# Antibody Fv variants against acylphosphatase

The target is acylphosphatase from Caldivirga maquilingensis.

Target sequence: MGSGVRVRVIVKGIVQGVGFRSFIRRHATALGLTGYVRNLPDGESVEIVVSGPEDRVNELIKLAKRGPPAAVVDSVEVEPYEGVEDFTGFSVRYD

Starting Fv, with heavy (HC) and light (LC) chains each numbered sequentially: VH: QVQLQQSGPRLVRPSQTLSLTCAISGDSVSARFHSWSWIRQSPSRGLEWLGRTDVFLLFSNDYAVSVKSRITVNPDTSRNQFTLQLNSVTPEDTALYYCAREPLKPSEKGFNYWGQGTLVTVSS VL: QSALTQPASVSGSPGQSITISCTGTSSDVRYVSYVTWYQQHPDKAPKVLLYYVNKRASGVSSRFSGSKSGNTASLTISGLQAEDQADYHCSSPGRGGTIVFGGGTKLTVL

Structure prediction before any mutation:
């Protein structure tokens, strides 16, 4: 069994208002991953917090780097997620 | 301690393929939170990022638009190295070539480890 | 042409402050929000000074500081010293995951 990982991913670019969050939720759900995706207040970033098998998490990061058709992804940052929240599904957050 | 050691030819003829290798010690080419790039420098164009590879994203490598049709950057996990191949070179490809590591973590951005540089001359 | 423009050269005397600019085109304003600055001495690879406009890399003197205004990022070196004589480069994310460098600035310490 591949080890589970928990990562925080920041995607920067033309990534808000282009269907990015729903794109991520759809793929994360299909991959059996848990966590959330949200727009950041800077108007140019999306935060993804995701937990699950390493190979599935890596596949989601690859999808995020491409983005939906209308997105222009300029950079992707990845770090361990050090928060304590446990996730039961994958959701879009608006806060 | 992370070190990047470059190797490859210093003279390449026009129309040939420029091939360089960057051997990594103190880290892994497959490390989850880093990507690996080639950057060149010339008096006329300054620093110019060429491309990267990231083993986690096995089907995707990013390349600069100016060289995208001619460049390949490949990891070699068994030898802990990565390579540059630049096809169909011209004298305009003469430059000092560097390999470099880019952290993906937001707490340490920028190319933080560089190879020693390889001056490549493209001429007859 | 690079989306990031730097002056070709700047000079200053020991003890003075100097500023090096890195200006994006109007179409690339977001690039300067994430500028990284490098110092490069002759025959050496570049070294990161600042990232995210104003955050100092580990071990970098507080004499180096950064800011932005509009589409221009600036590197300021206070208390100029002879060893600050070097080339300085800015960089930013480009489109589609690329990296863009400015043309470089040669700092001469008089």
């Amino acid at each position: 069994m591949g080890s589970g990982v928990r990562v925080r991913v920041i995607v920067k670019g033309i990534v808000q208002g282009v269907g990015f969050r729903s794109f991520i939720r759809r793929h994360a759900t299909a991959l059996g991953l848990t966590g959330y995706v949200r727009n950041l207040p800077d108007g140019e970033s999306v935060e993804i917090v995701v937990s699950g098998p390493e190979d599935r998490v890596n596949e989601l990061i690859k999808l995020a780097k491409r983005g939906p058709p209308a997105a222009v992804v300029d950079s992707v940052e990845v770090e361990p997620y050090e928060g304590v929240e446990d996730f039961t599904g994958f959701s879009v957050r608006y806060d | 301690q992370v070190q990047l050691q470059q190797s490859g030819p210093r003279l390449v003829r026009p129309s040939q393929t420029l091939s360089l290798t960057c051997a990594i010690s103190g880290d892994s080419v497959s490390a989850r939170f880093h990507s690996w790039s080639w950057i060149r420098q010339s008096p006329s164009r300054g620093l110019e990022w060429l491309g990267r590879t990231d083993v986690f994203l096995l089907f995707s490598n990013d390349y600069a638009v100016s060289v995208k049709s001619r460049i390949t950057v490949n990891p070699d996990t068994s030898r802990n190295q990565f390579t540059l191949q630049l096809n169909s070179v011209t004298p305009e490809d003469t430059a000092l070539y560097y390999c470099a590591r880019e952290p993906l973590k937001p707490s340490e951005k920028g190319f933080n480890y560089w190879g020693q540089g390889t001056l490549v001359t493209v001429s007859s | 042409q690079s989306a990031l423009t730097q002056p070709a050269s700047v000079s200053g005397s020991p003890g003075q402050s100097i500023t090096i600019s890195c200006t994006g085109t109007s179409s690339d304003v977001r690039y300067v929000s994430y500028v990284t600055w490098y110092q490069q001495h002759p025959d050496k690879a570049p070294k990161v000074l600042l990232y995210y406009v104003n955050k100092r890399a580990s071990g970098v003197s507080s004499r180096f500081s950064g800011s932005k205004s509009g589409n221009t990022a600036s590197l300021t070196i206070s208390g100029l010293q002879a060893e600050d004589q070097a080339d300085y480069h800015c960089s930013s994310p480009g489109r589609g995951g690329t990296i863009v460098f400015g043309g470089g600035t040669k700092l001469t310490v008089l």

All structures and binding outcomes here come from computation rather than measurement.

## Trial 1: LC S33->K

LC S33, in CDR-L1, has no consistent contact with the target. Introducing S33->K into the binder increases its predicted affinity, and the variant becomes the running best.

The lysine forms a salt bridge with E44, in a target loop. Its length and positive charge probably let it engage a carboxylate that serine cannot reach.

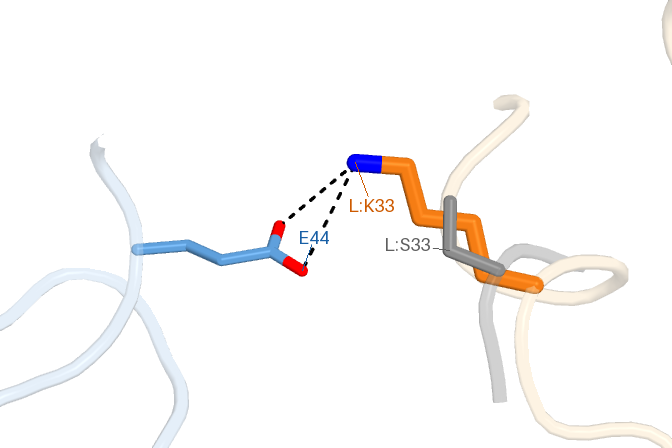
LC S33->K beside target E44, with the old side chain gray, the new one orange and target residues blue. Here and below, any dashes link polar atoms that lie close in one sampled model; the text goes by what most predictions agree on, which may be fewer bonds.

## Trial 2: HC F56->Y

HC F56, in CDR-H2, rests against E54 of a target helix and makes a backbone hydrogen bond to target N58. The call for F56->Y is that predicted binding is down, so the running best stands.

The tyrosine lies against target N58, with neither the E54 contact nor the hydrogen bond. In this setting, the added hydroxyl may displace the ring without finding a partner.

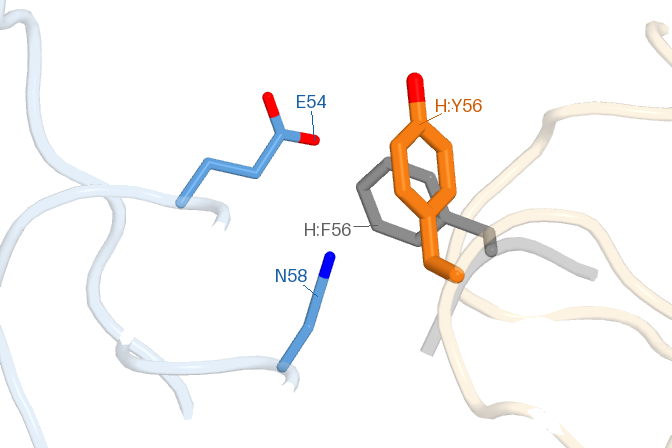
HC F56->Y with target E54 and N58.

## Trial 3: HC L104->I

HC L104, in CDR-H3, shares a backbone-to-backbone hydrogen bond with V78 in a target strand. Modelled in complex with the target, the L104->I variant appears to be a much weaker binder and is dropped.

The hydrogen bond survives, although HC R32 loses its contact with target V5. These contacts do little to explain so large a loss. Isoleucine branches closer to the backbone and may fit this loop poorly.

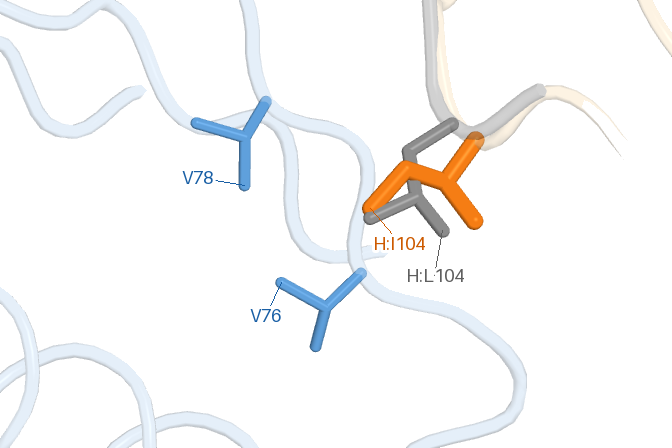
HC L104->I with target V76 and V78.

## Trial 4: HC F33->L + HC S60->Y + LC G97->R

HC F33, in CDR-H1, covers target V78, E79 and P80. HC S60, in CDR-H2, grazes target K65, while LC G97, in CDR-L3, just reaches target V73 and D74. Relative to the running best, the three substitutions greatly weaken the predicted association, and none is kept.

The variant cannot be placed reliably on the target, so its contacts are unknown. Losing the aromatic ring or bringing arginine near target K65 could hurt, but the effects cannot be separated.

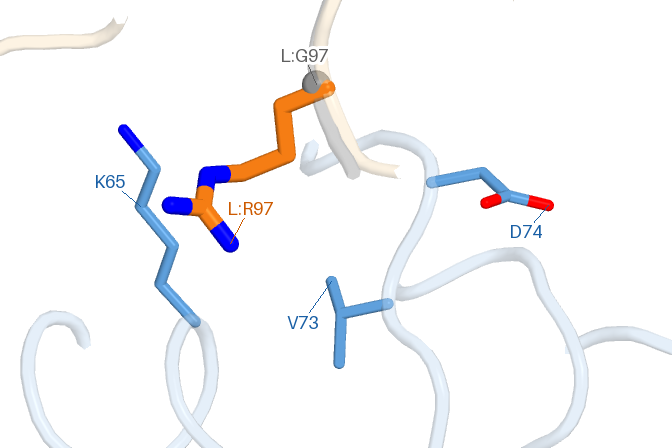
LC G97->R, laid onto the earlier design's pose, with target K65, V73 and D74.

## Trial 5: LC R95->Y

LC R95, in CDR-L3, makes only glancing contact with target D74. Judged against the running best, the R95->Y variant's modelled hold on the target is looser, and arginine stays.

The tyrosine meets target V72. Elsewhere, HC R32 gains packing against target E54, and HC L57 against target K65. Those additions apparently fail to make up for the arginine, whose charge may be useful near an aspartate even without a salt bridge.

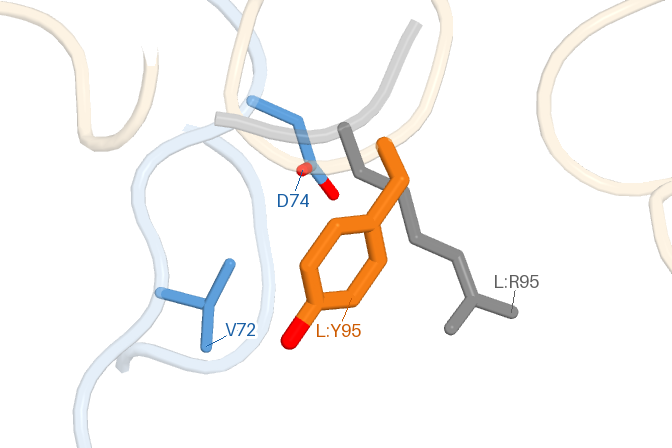
LC R95->Y with target V72 and D74.

## Trial 6: HC P106->K + LC R30->T + LC K33->N

HC P106, in CDR-H3, sits against target E77 and E79. In CDR-L1, LC R30 and LC K33 form salt bridges with target D74 and E44, respectively. Introducing these substitutions sharply decreases predicted affinity, and the set is discarded.

No dependable binding pose emerges. Two cations that paired with target acids disappear along with a loop-stiffening proline, and any of these changes could contribute.

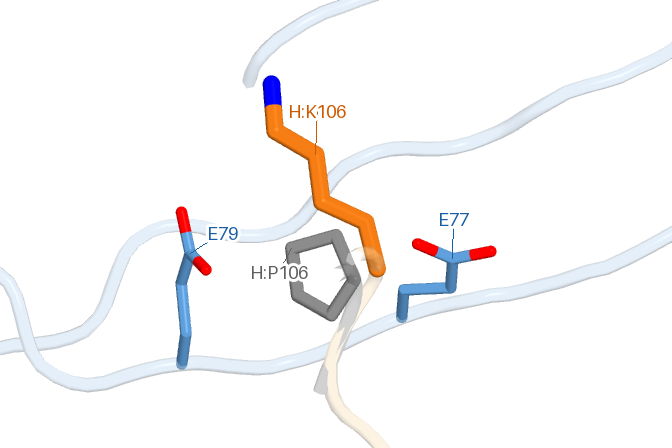
HC P106->K with target E77 and E79.

## Trial 7: LC R30->K + LC K33->H + LC G96->H

LC R30 pairs with target D74 and LC K33 with target E44, while LC G96, in CDR-L3, brushes target V73 and D74. The call for this combination is that computed binding is far down. The running best is unchanged.

The modelled complex is too uncertain to assign contacts. Lysine keeps the charge of LC R30, but histidine is mostly neutral in place of LC K33 and bulky in place of LC G96. No single cause is isolated.

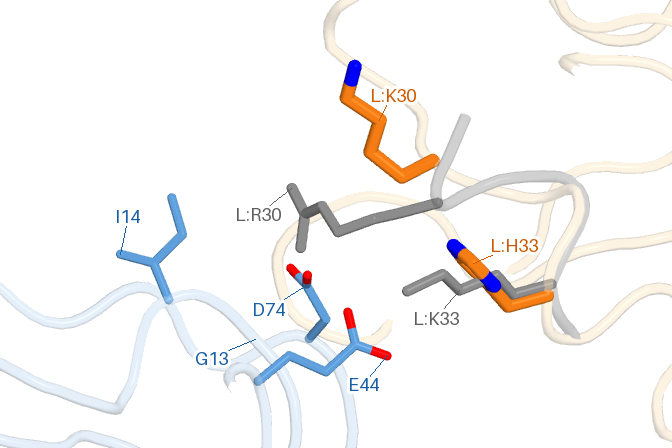
LC R30->K + LC K33->H, laid onto the earlier design's pose, with target G13, I14, E44 and D74.

## Trial 8: HC K105->M

HC K105, in CDR-H3, lightly contacts target V78, E79 and P80. Modelled with the target, the K105->M variant seems about the same as a binder, and lysine is retained.

Methionine leans on target E79. A long neutral side chain serves about as well, which suggests that the charge matters little here or that the packing offsets its loss.

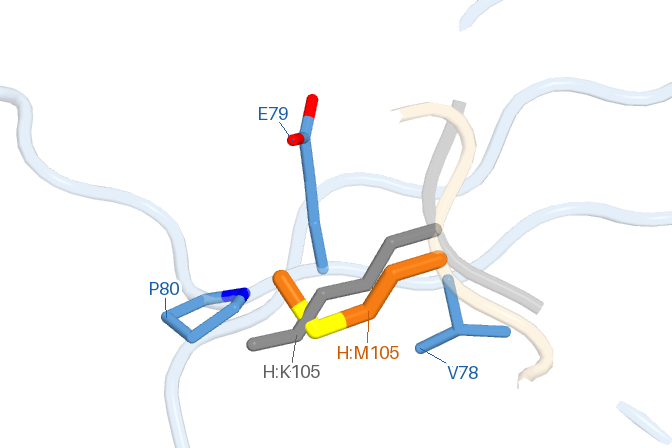
HC K105->M with target V78, E79 and P80.

## Trial 9: HC F33->Y + HC S60->D + LC G97->F

HC F33 lies over target V78, E79 and P80. HC S60 has marginal contact with target K65, as LC G97 does with target V73 and D74. Relative to the running best, the substitutions strengthen the predicted association, and all three are carried forward alongside LC K33.

HC Y33 keeps the same packing partners, and HC D60 forms a salt bridge with target K65. LC F97 spreads across target K65 and the strand from V73 to V76. The charge pair and broad aromatic contact are both plausible contributors, though this trial cannot divide the credit.

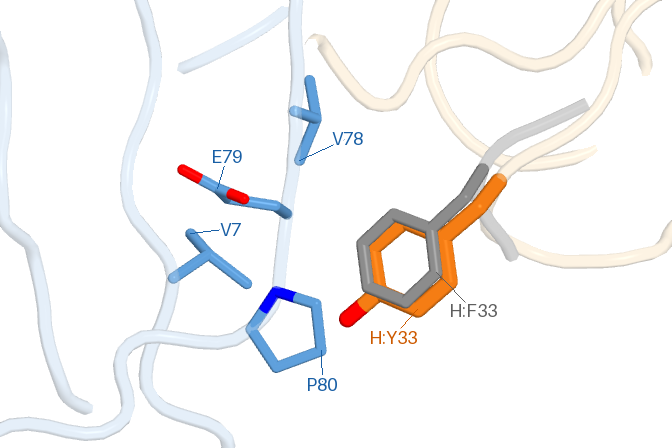
HC F33->Y with target V7, V78, E79 and P80.

## Trial 10: LC Y34->W

LC Y34, in CDR-L1, rests on target K12 and hydrogen bonds to target E44. Judged against the running best, the Y34->W variant's predicted hold is neither appreciably firmer nor looser, so tyrosine stays.

Tryptophan keeps the K12 contact but loses the bond to E44, while LC Y52 gains a hydrogen bond to target K12. One polar contact may roughly replace the other.

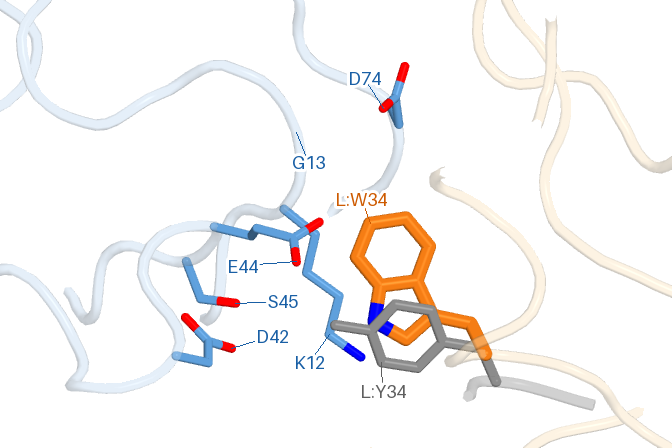
LC Y34->W with target K12, G13, D42, E44, S45 and D74.

## Trial 11: HC F56->Y

In the current running best, HC F56 lies against target E54. Introducing F56->Y into this binder increases its predicted affinity, and the variant becomes the running best.

The tyrosine keeps that packing and adds a hydrogen bond to E54, although HC R32 loses contact with target V5. In trial 2, the same substitution makes no such bond and is unfavorable. The substitutions from trial 9 may position the ring so that its hydroxyl finds a partner. The value of a side chain can thus depend on the rest of the binder.

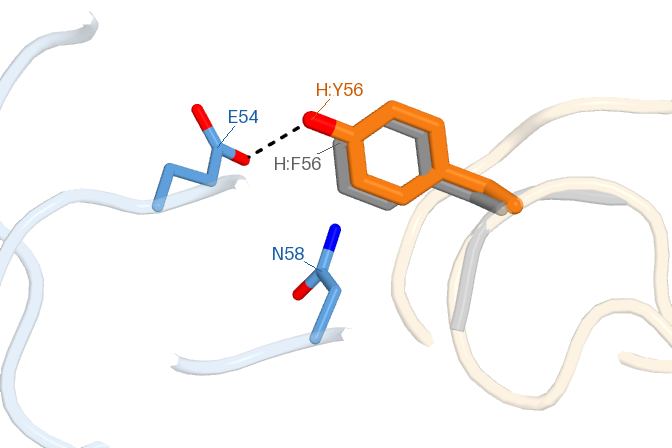
HC F56->Y with target E54 and N58.

## Trial 12: HC P106->N

HC P106 nestles against E77 and E79 on a target strand. The call for P106->N is that predicted binding is steeply down, and proline is kept.

Asparagine still touches target E77 but no longer E79. Proline probably also holds CDR-H3 in a shape suited to this strand. That would fit trial 6 as well, where lysine replaces it alongside other changes.

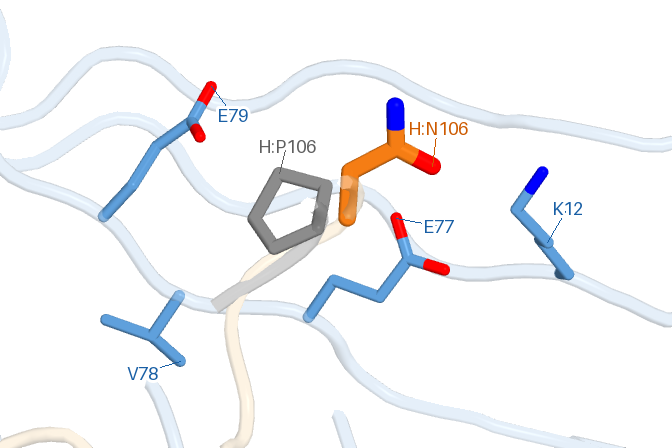
HC P106->N with target K12, E77, V78 and E79.

## Trial 13: LC F97->N

LC F97 spans target K65, V73, D74, S75 and V76. Modelled in the complex, the F97->N variant looks like a far weaker binder and is set aside.

Asparagine retains only the K65 contact. LC G96 loses its backbone hydrogen bond to target D74, HC L58 its packing against target K65, and LC Y34 its packing against target E44. This single substitution suggests that the large nonpolar ring fills space between helix and strand and steadies other contacts.

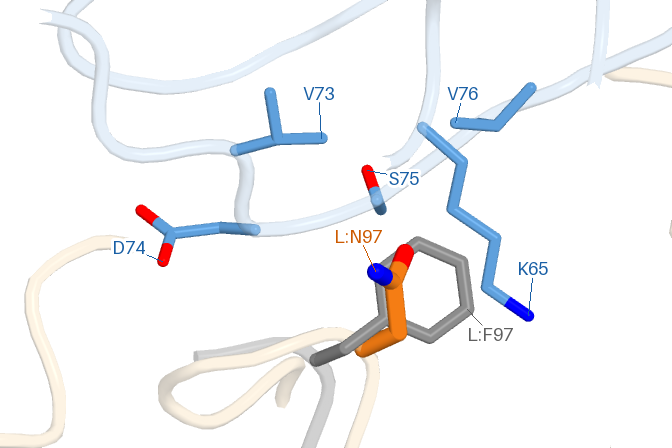
LC F97->N with target K65, V73, D74, S75 and V76.

## Trial 14: HC Y56->D

HC Y56 both packs against target E54 and hydrogen bonds to it. Relative to the running best, Y56->D greatly weakens the computed association, so tyrosine remains.

Aspartate makes a backbone hydrogen bond to target N58 but puts a negative charge close to E54. HC F59 and LC R30 gain packing contacts, while HC L57, L58 and K105 lose some. Charge repulsion, together with removal of the ring, is the likely cause.

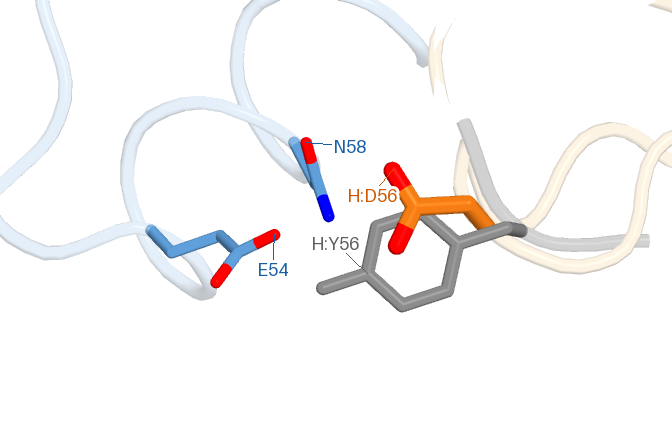
HC Y56->D with target E54 and N58.

## Trial 15: HC R32->S + HC Y33->F + HC Y56->F

HC R32, in CDR-H1, forms a salt bridge with target E54 and a hydrogen bond to target N58. HC Y33 covers target V78 to P80, and HC Y56 hydrogen bonds to E54. Judged against the running best, this variant's predicted hold is much looser, and it is not kept.

HC S32 hydrogen bonds to target E54, HC F33 keeps its packing and adds target V7, and HC F56 has only a backbone hydrogen bond to target N58. HC L57, HC L58 and LC Y34 lose packing contacts. Weaker engagement of E54 is a plausible explanation, but no one substitution can be blamed.

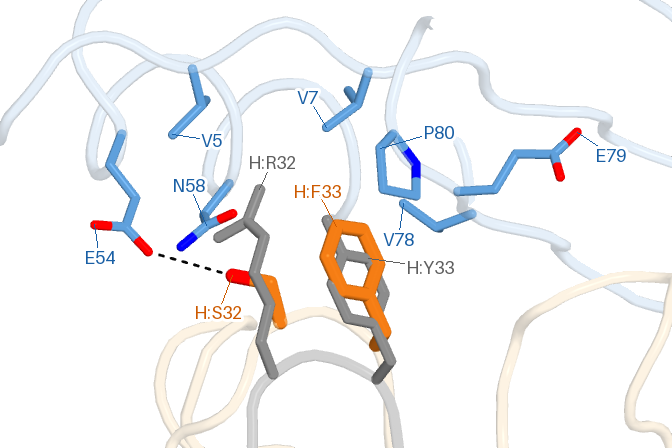
HC Y33->F + HC R32->S with target V5, V7, E54, N58, V78, E79 and P80.

## Trial 16: HC L104->W + LC G94->K + LC F97->I

HC L104 pairs its backbone with that of target V78. In CDR-L3, LC G94 skims target D74, and LC F97 covers target K65 and V73 to V76. Introducing the three substitutions greatly decreases predicted affinity, leaving the running best in place.

The binder has no reliable placement from which to read contacts. Trials 3 and 13 suggest that HC L104 and LC F97 are each sensitive to replacement, while the effect of LC G94->K alone is unknown.

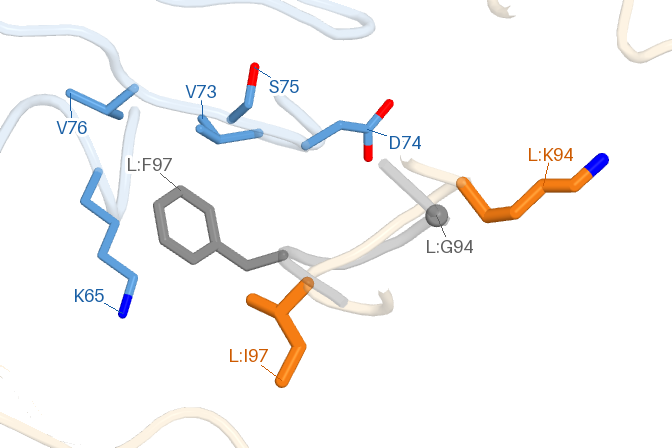
LC F97->I + LC G94->K, laid onto the earlier design's pose, with target K65 and V73 to V76.

## Trial 17: HC D60->Q

HC D60 forms a salt bridge with target K65. The call for D60->Q is that predicted binding is down, and aspartate stays.

Glutamine still lies against K65 but cannot pair with its charge. LC F97 gains a backbone-to-backbone hydrogen bond with target D74, apparently too little to compensate. The negative charge therefore seems to contribute in its own right.

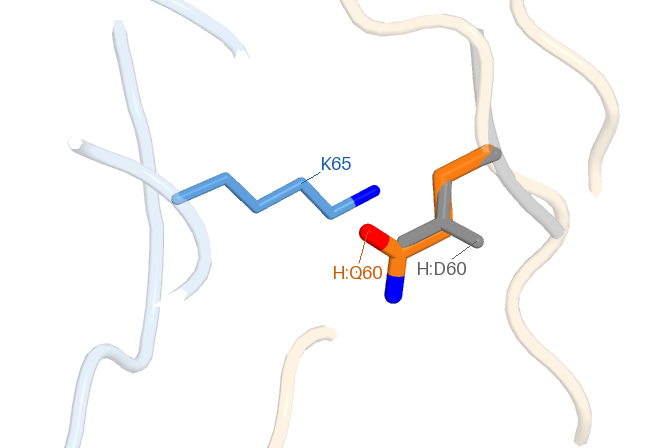
HC D60->Q with target K65.

## The overall best design

The overall best is the variant from trial 11, carrying HC F33->Y + HC F56->Y + HC S60->D + LC S33->K + LC G97->F. It is predicted to bind far better than the start, and its interface is modelled with confidence.

Final sequence: VH: QVQLQQSGPRLVRPSQTLSLTCAISGDSVSARYHSWSWIRQSPSRGLEWLGRTDVYLLFDNDYAVSVKSRITVNPDTSRNQFTLQLNSVTPEDTALYYCAREPLKPSEKGFNYWGQGTLVTVSS VL: QSALTQPASVSGSPGQSITISCTGTSSDVRYVKYVTWYQQHPDKAPKVLLYYVNKRASGVSSRFSGSKSGNTASLTISGLQAEDQADYHCSSPGRGFTIVFGGGTKLTVL

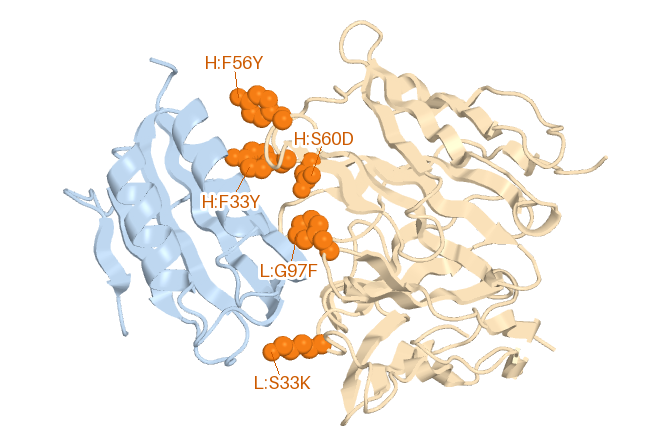
The whole final complex, with the target pale blue, the binder pale orange and side chains that differ from the start as orange spheres.

## What this target wants from a binder

Along the target helix, the predictions favor complementary charges: HC R32 opposite target E54, and HC D60 and D62 opposite target K65. HC position 56 suits an aromatic ring, with tyrosine preferred when it can hydrogen bond to E54. At the target's E44 loop, they favor a long cation, LC K33.

Along the target stretch from V73 to P80, they favor close fit: a large nonpolar ring at LC F97, an aromatic at HC position 33, leucine at the backbone-paired HC position 104, and proline at HC position 106. There is some latitude at HC K105, which tolerates methionine, and LC Y34, which tolerates tryptophan.

The predictions disfavor an acid beside target E54, neutral replacements for HC D60 or LC R95, a small polar residue in place of LC F97, and even a change as conservative as HC L104->I.